Shaping a Minibinder Against a DUF3024 Domain-Containing Protein

A tryptophan sits in a loop of our target, a DUF3024 domain-containing protein, with binder side chains gathered around it. Our 94-residue minibinder meets that loop with its second and third helices, and the third runs on across the rest of the site. All structures and outcomes here are computed, not measured.

The target: MAPWVYDPQSGGVKIPPRIFDEICKKAEIFASSRAWYPKTQLKLRFKSQFCYVDTFEEGDLRLMPLCRLRHFNQERWSFAVFTYGNERYEPCWFPDGKSEGTLEAALEVCEQFIV

The starting binder: NRREEERRRIVEEIVEIADELLEIVEEEPIDSPEYKMARDFVDSAINFLLKERAESEENIDEDDIEVMRAFFQVRFRINRNEREQRKRREEEEQ

The two are predicted to dock like this:
Amino acid sequence: MAPWVYDPQSGGVKIPPRIFDEICKKAEIFASSRAWYPKTQLKLRFKSQFCYVDTFEEGDLRLMPLCRLRHFNQERWSFAVFTYGNERYEPCWFPDGKSEGTLEAALEVCEQFIV
Amino acid sequence: NRREEERRRIVEEIVEIADELLEIVEEEPIDSPEYKMARDFVDSAINFLLKERAESEENIDEDDIEVMRAFFQVRFRINRNEREQRKRREEEEQ
Repeated sequence: MAPWVYDPQSGGVKIPPRIFDEICKKAEIFASSRAWYPKTQLKLRFKSQFCYVDTFEEGDLRLMPLCRLRHFNQERWSFAVFTYGNERYEPCWFPDGKSEGTLEAALEVCEQFIV
Repeated sequence: NRREEERRRIVEEIVEIADELLEIVEEEPIDSPEYKMARDFVDSAINFLLKERAESEENIDEDDIEVMRAFFQVRFRINRNEREQRKRREEEEQ
């Protein structure tokens, strides 16, 4: 028996539309405290259990993918970073080695890609 | 004991490899053979570590976390480099 116990690529719970605004507010609060804000802003899109986070800079014609968050509940998320070499979302662990953490902890890992 | 010392030595050697890869991707051009080798190595190492963790029922320990952090640090630097290159190319095409 070797089932994957902490697979950030599997599972998740559909994000109820009634909490989209709350998730967006958490992301905006996170962003508003960072050095790259407001030149770079986060744009969120929701699809089933996923929240896609892209970056947007004023004057740019296109959004740049940053990461994909997988929802379990408002306090438990896993994430994958968008890798430009492979052009796909690849799973990541949080710095403490766990596959799940807060939305803000995932964004803190991914912000290092905002140049 | 001796087994713990040997495991710790192995972990330190693995982390040193990751640190060397980090220096390569920080200093070499993206299109260089050194950079490509480092990127391929990191991709393979992370795939291996993720598969090993997915097949284990045991709690992750501090040695495992240290190894994972070291290789993810390199992947994150690679991603930052390549994201920045993609951004510059798009600006030049405008």

Each round applies one or more swaps to the template, meaning the best binder so far.

Q: Binder R77, in helix 3, has no steady contact with the target. Is predicted binding lower or higher after R77V?

A: Lower. Valine makes no steady contact either, so the contacts do not explain the loss. Its weaker preference for helices may contribute.

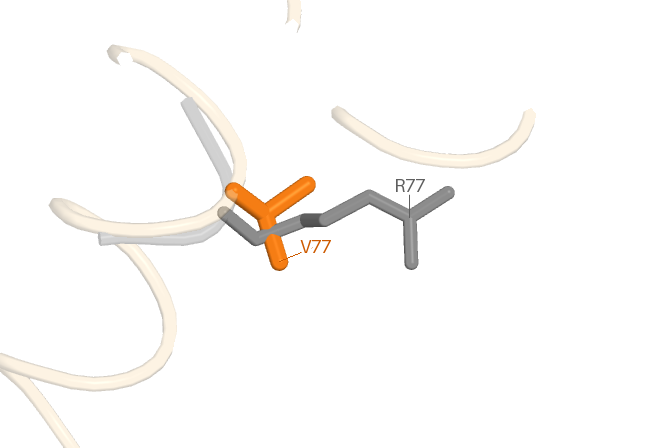
R77V, with the old side chain gray and the new one orange; target residues, blue in close-ups, are too distant to be drawn. Only one of the repeated predictions is pictured each time, with dashes for its possible hydrogen bonds; the text goes by what most predictions agree on, which may be fewer bonds.

Q: In helix 3, binder R75 forms a salt bridge with target E90, and binder E82 hydrogen-bonds to the backbone of target G85. Would the variant with R75E and E82Q bind more weakly than the template, or more strongly?

A: More weakly, the prediction says. The glutamate finds no steady partner, and the glutamine rests against target Y84. Either lost polar contact could be responsible.

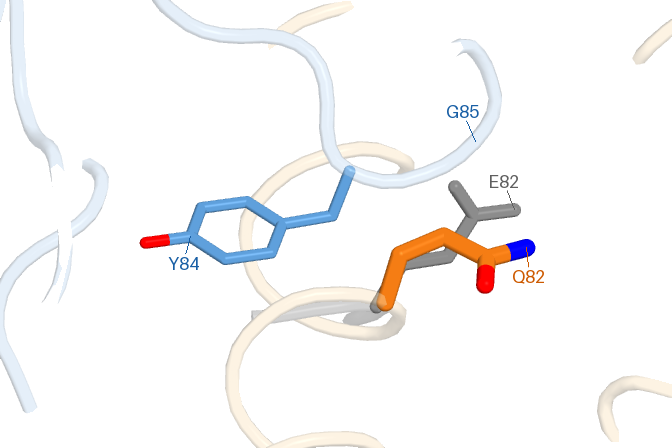
E82Q with target Y84 and G85.

Q: Binder N79, in helix 3, hydrogen-bonds to the target backbone at F82 and Y84 and touches target F113. Relative to the template, is N79Q a tighter or a looser binder?

A: Looser, as modelled. Glutamine touches target V81 and F113 and keeps the F82 bond, but the Y84 bond goes, as does binder R75's salt bridge. The extra carbon probably spoils a close fit.

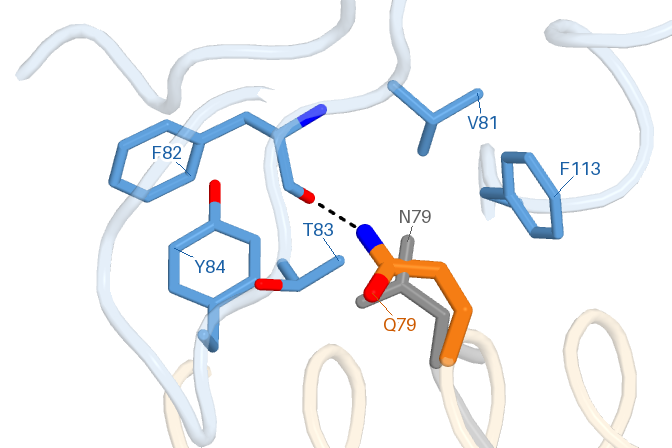
N79Q among target V81, F82, T83, Y84 and F113.

Q: Further along helix 3, binder K87 pairs with target E57 and leans on target M64. What would you expect from K87E?

A: Expect weaker binding. The M64 contact survives, but an acid now faces target E57, so repulsion probably replaces attraction. Binder R75 also loses its salt bridge.

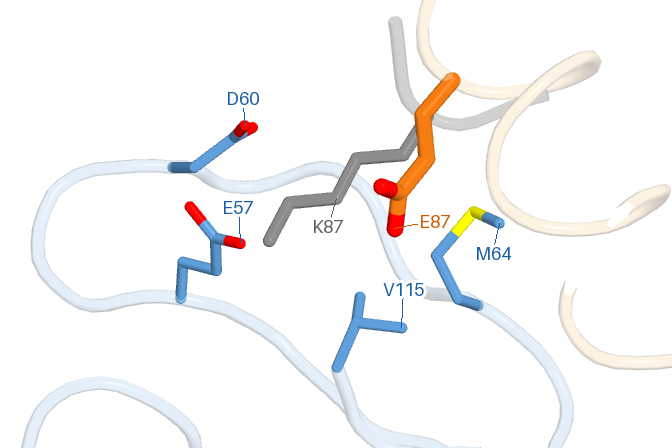
K87E near target E57, D60 and M64.

Q: Binder F72, in helix 3, lies against target C92. If you tried F72W, what outcome would you anticipate?

A: Essentially no change in predicted binding, so the template stays. Tryptophan keeps target C92 and adds P91, while elsewhere some contacts form and others, including binder R75's salt bridge, break. Gains and losses may cancel.

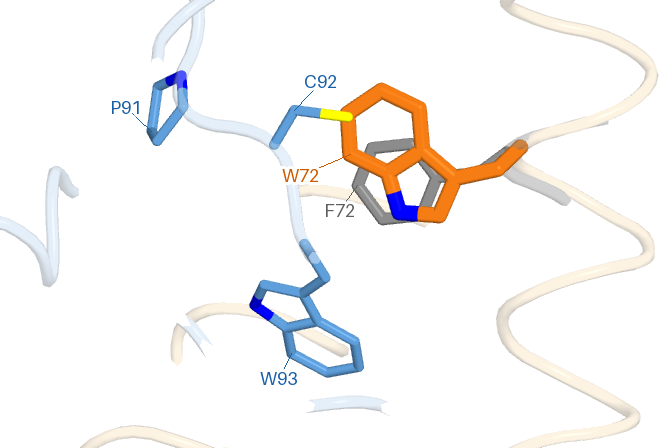
F72W beside target P91, C92 and W93.

Q: Binder R83, in helix 3, nestles among target T55, M64, Y84 and F113, hydrogen-bonding to T55 and the backbones of M64 and F113. The binder's own E57, in a loop, has no steady target contact. Is binding lower or higher after E57I with R83S?

A: Far lower, by prediction, and the binder can no longer be placed reliably on the target. Losing the well-connected arginine is the likelier cause, though the swaps come together.

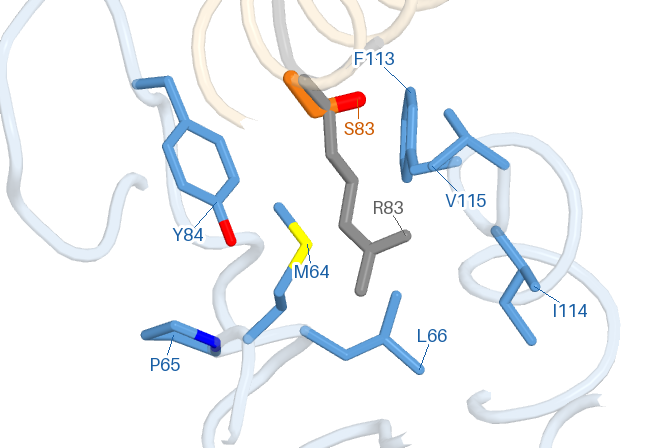
R83S with target M64, Y84, F113 and V115.

Q: Take binder R83 again, with its hydrogen bonds, and binder K87, with its bridge to target E57. Would the variant with R83V and K87P bind more weakly or more strongly?

A: Much more weakly, as computed. The binder shifts, with valine against target Y84 and V115 and proline just grazing target R62. Valine cannot replace arginine's hydrogen bonds and proline tends to disrupt helices, so both may contribute.

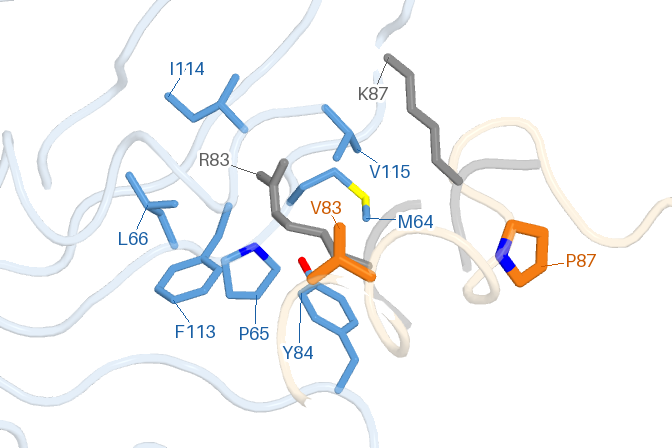
R83V and K87P with target M64, Y84, F113 and V115.

Q: Binder F76, in helix 3, sets its ring against target C92, V109, Q112 and F113. Is F76A a tighter or a looser binder than the template?

A: Looser, in the prediction. Alanine reaches only target Q112 and F113. With the neighbouring side chains as they are, the lost packing apparently goes uncompensated.

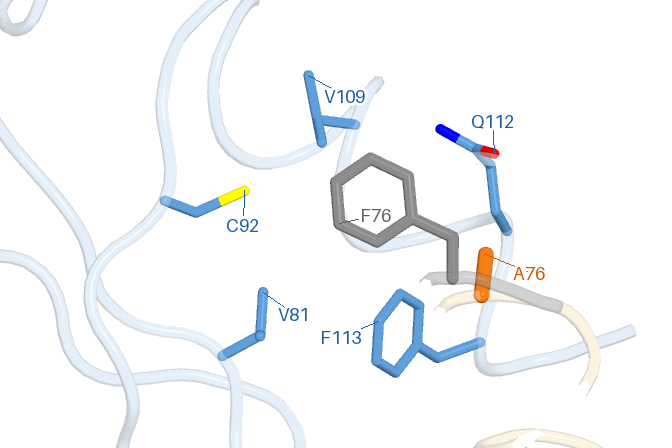
F76A among target C92, V109, Q112 and F113.

Q: What would you expect if that same binder ring, on its largely nonpolar patch, were replaced through F76E?

A: Expect much weaker binding. No reliable arrangement of the complex emerges, so we have no contacts to read. Burying a charge here plausibly costs more than shortening the side chain.

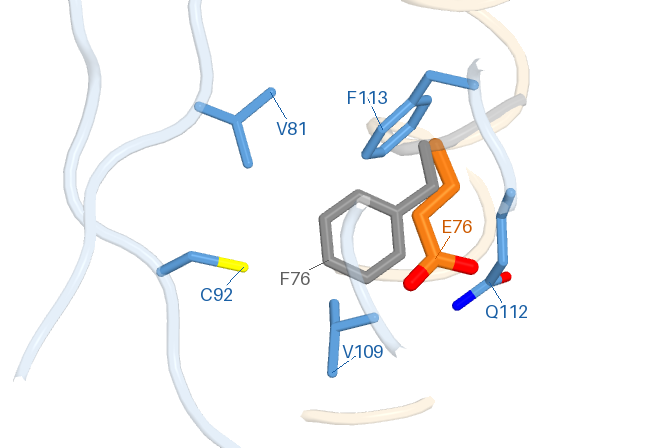
F76E with target C92, V109, Q112 and F113.

Q: Over in helix 2, binder R39 touches target G85. If you tried R39S, what would you anticipate?

A: Essentially no computed change. Serine has no steady target contact, which suggests the original one adds little. Our template is still the starting design.

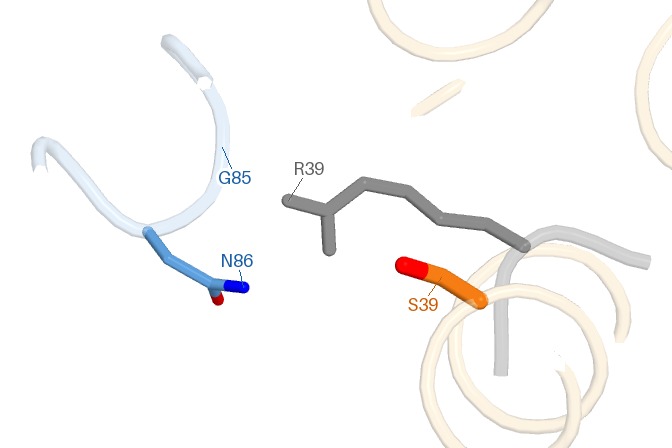
R39S near target G85 and N86.

Q: Return to binder R83 and its bonds to target T55, M64 and F113. Is binding lower or higher after R83N alone?

A: Lower, as predicted by the model. Asparagine keeps the backbone bond to target F113 and touches Y84 and V115, but loses T55 and M64. This single swap suggests that arginine's reach or charge matters in itself.

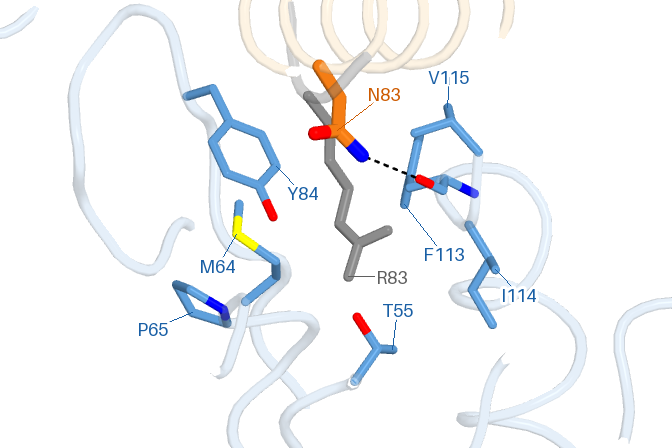
R83N among target T55, M64, Y84, F113 and V115.

Q: Near the end of helix 3, binder E91 sits close to another acid, target D60. Relative to the template, is E91R tighter or looser?

A: Tighter, by prediction, and E91R joins the template. Arginine forms salt bridges with target E57 and D60, probably turning repulsion from this acidic loop into attraction.

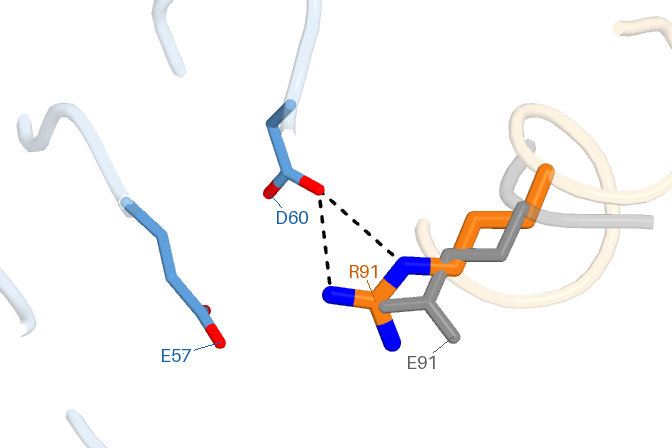
E91R with target E57 and D60.

Q: In this template, binder L50 in helix 2 rests on target P8 and W93. Would L50R bind more weakly or more strongly?

A: Probably neither; the predictions are roughly equal, and leucine stays. Arginine bridges to target E90, bonds to the P91 backbone and touches P91 and W93. Binder N47 and K51 lose their respective contacts with target W4 and Y6, perhaps offsetting the gain.

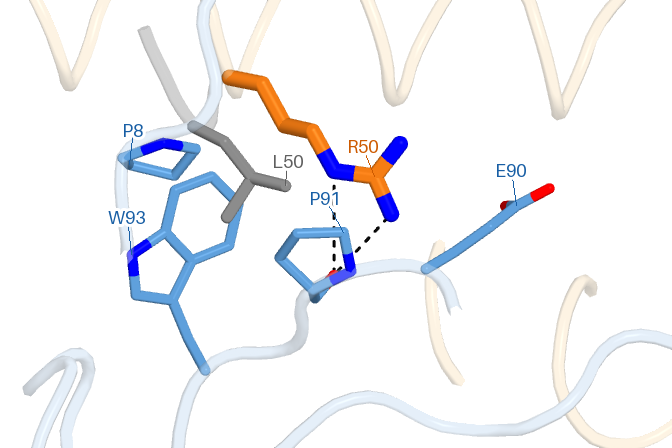
L50R among target P8, E90, P91 and W93.

Q: Binder F48, in helix 2, has no steady target contact, while binder R83 now bonds to target T55 and F113 and touches M64 and Y84. What would you expect from F48W with R83M?

A: Expect weaker binding. Tryptophan finds no steady partner, methionine meets target Y84 and F113 without hydrogen bonds, and binder R91 loses its bridge to target E57. A long nonpolar chain seems a poor substitute for arginine, although F48W may share the blame.

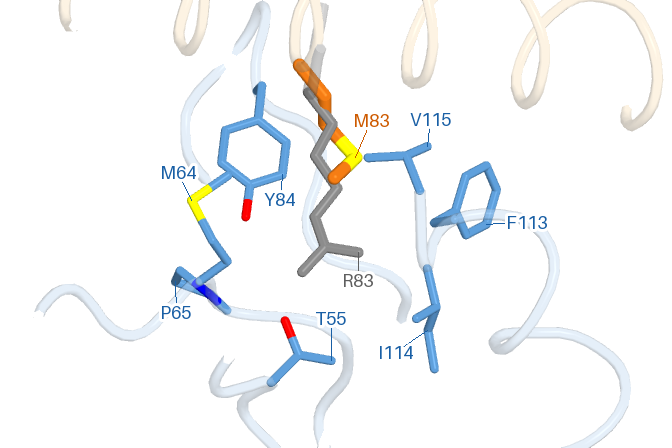
R83M among target T55, M64, Y84 and F113.

Q: Binder I60, in the loop between helices 2 and 3, touches target G97. If you tried I60M, what would you anticipate?

A: A predicted improvement, so the template now carries I60M and E91R. Methionine keeps target G97 and also reaches W93, the tryptophan we began with, probably because it is longer and more flexible. Binder helix 2 also gains contacts with target Y6 and P8.

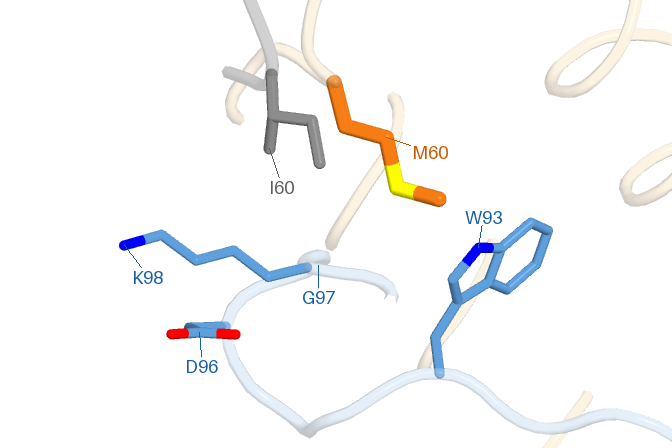
I60M beside target W93, D96, G97 and K98.

Q: Binder R75 bridges to target E90, and binder F76 covers target C92, V109, Q112 and F113. Is binding lower or higher after R75Q with F76A?

A: Lower, as modelled, so neither is kept. Glutamine trades the bridge for contacts with target W4 and F113, and alanine retains only Q112 and F113. Since F76A alone also fares worse, we cannot assign the glutamine's share.

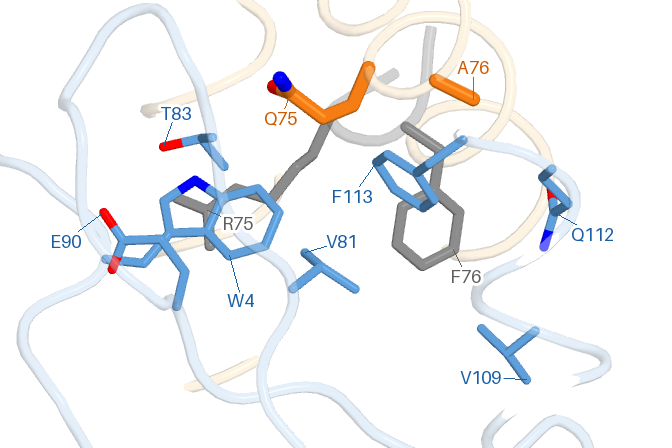
R75Q and F76A with target W4, E90, V109, Q112 and F113.

Q: Binder F72 now touches target C92 and W93, one helical turn from binder F76 on its nonpolar patch. Would the variant with F72I and F76A bind more weakly than the template, or more strongly?

A: More strongly, the prediction says, and both swaps are kept. Isoleucine meets target C92 and F113, alanine meets Q112 and F113, and binder I46 and L50 gain target W93 and Y6, respectively. Shrinking both rings may let the helices settle differently. F72I is never tried alone, so the credit belongs to the pair.

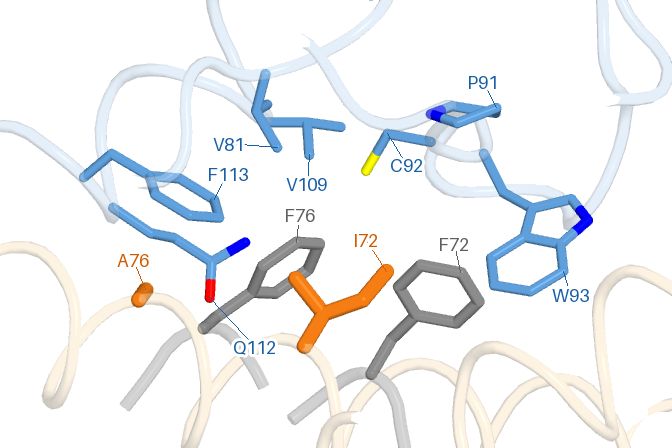
F72I and F76A among target C92, W93, V109, Q112 and F113.

The best design overall carries I60M, F72I, F76A and E91R, and is predicted to bind far better than the start, with a confidently modelled interface.

Its sequence: NRREEERRRIVEEIVEIADELLEIVEEEPIDSPEYKMARDFVDSAINFLLKERAESEENMDEDDIEVMRAFIQVRARINRNEREQRKRREREEQ

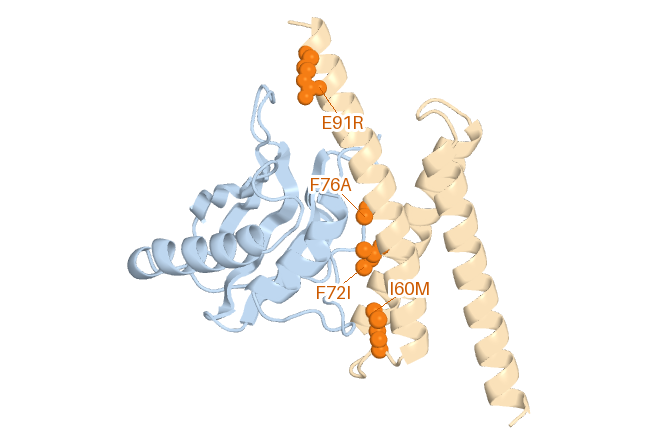
The whole final complex, with the target pale blue, the binder pale orange and the side chains that differ from the start as orange spheres.

So what does this target want? The predictions favor a binder whose third helix carries most of the interface, with asparagine at 79 to meet the target backbone and arginine at 83 to reach target T55. They favor positive charges at binder 87 and 91, facing target E57 and D60. Binder R75 and E82 seem worth keeping, though neither is tested alone.

Around target W93, C92 and F113, they favor nonpolar side chains that fit together: methionine at binder 60, and isoleucine at 72 paired with alanine at 76. They disfavor that alanine while phenylalanine remains at 72, an acid at 76 or 87, glutamine at 79 and valine at 77, as well as every tested design that gives up binder R83.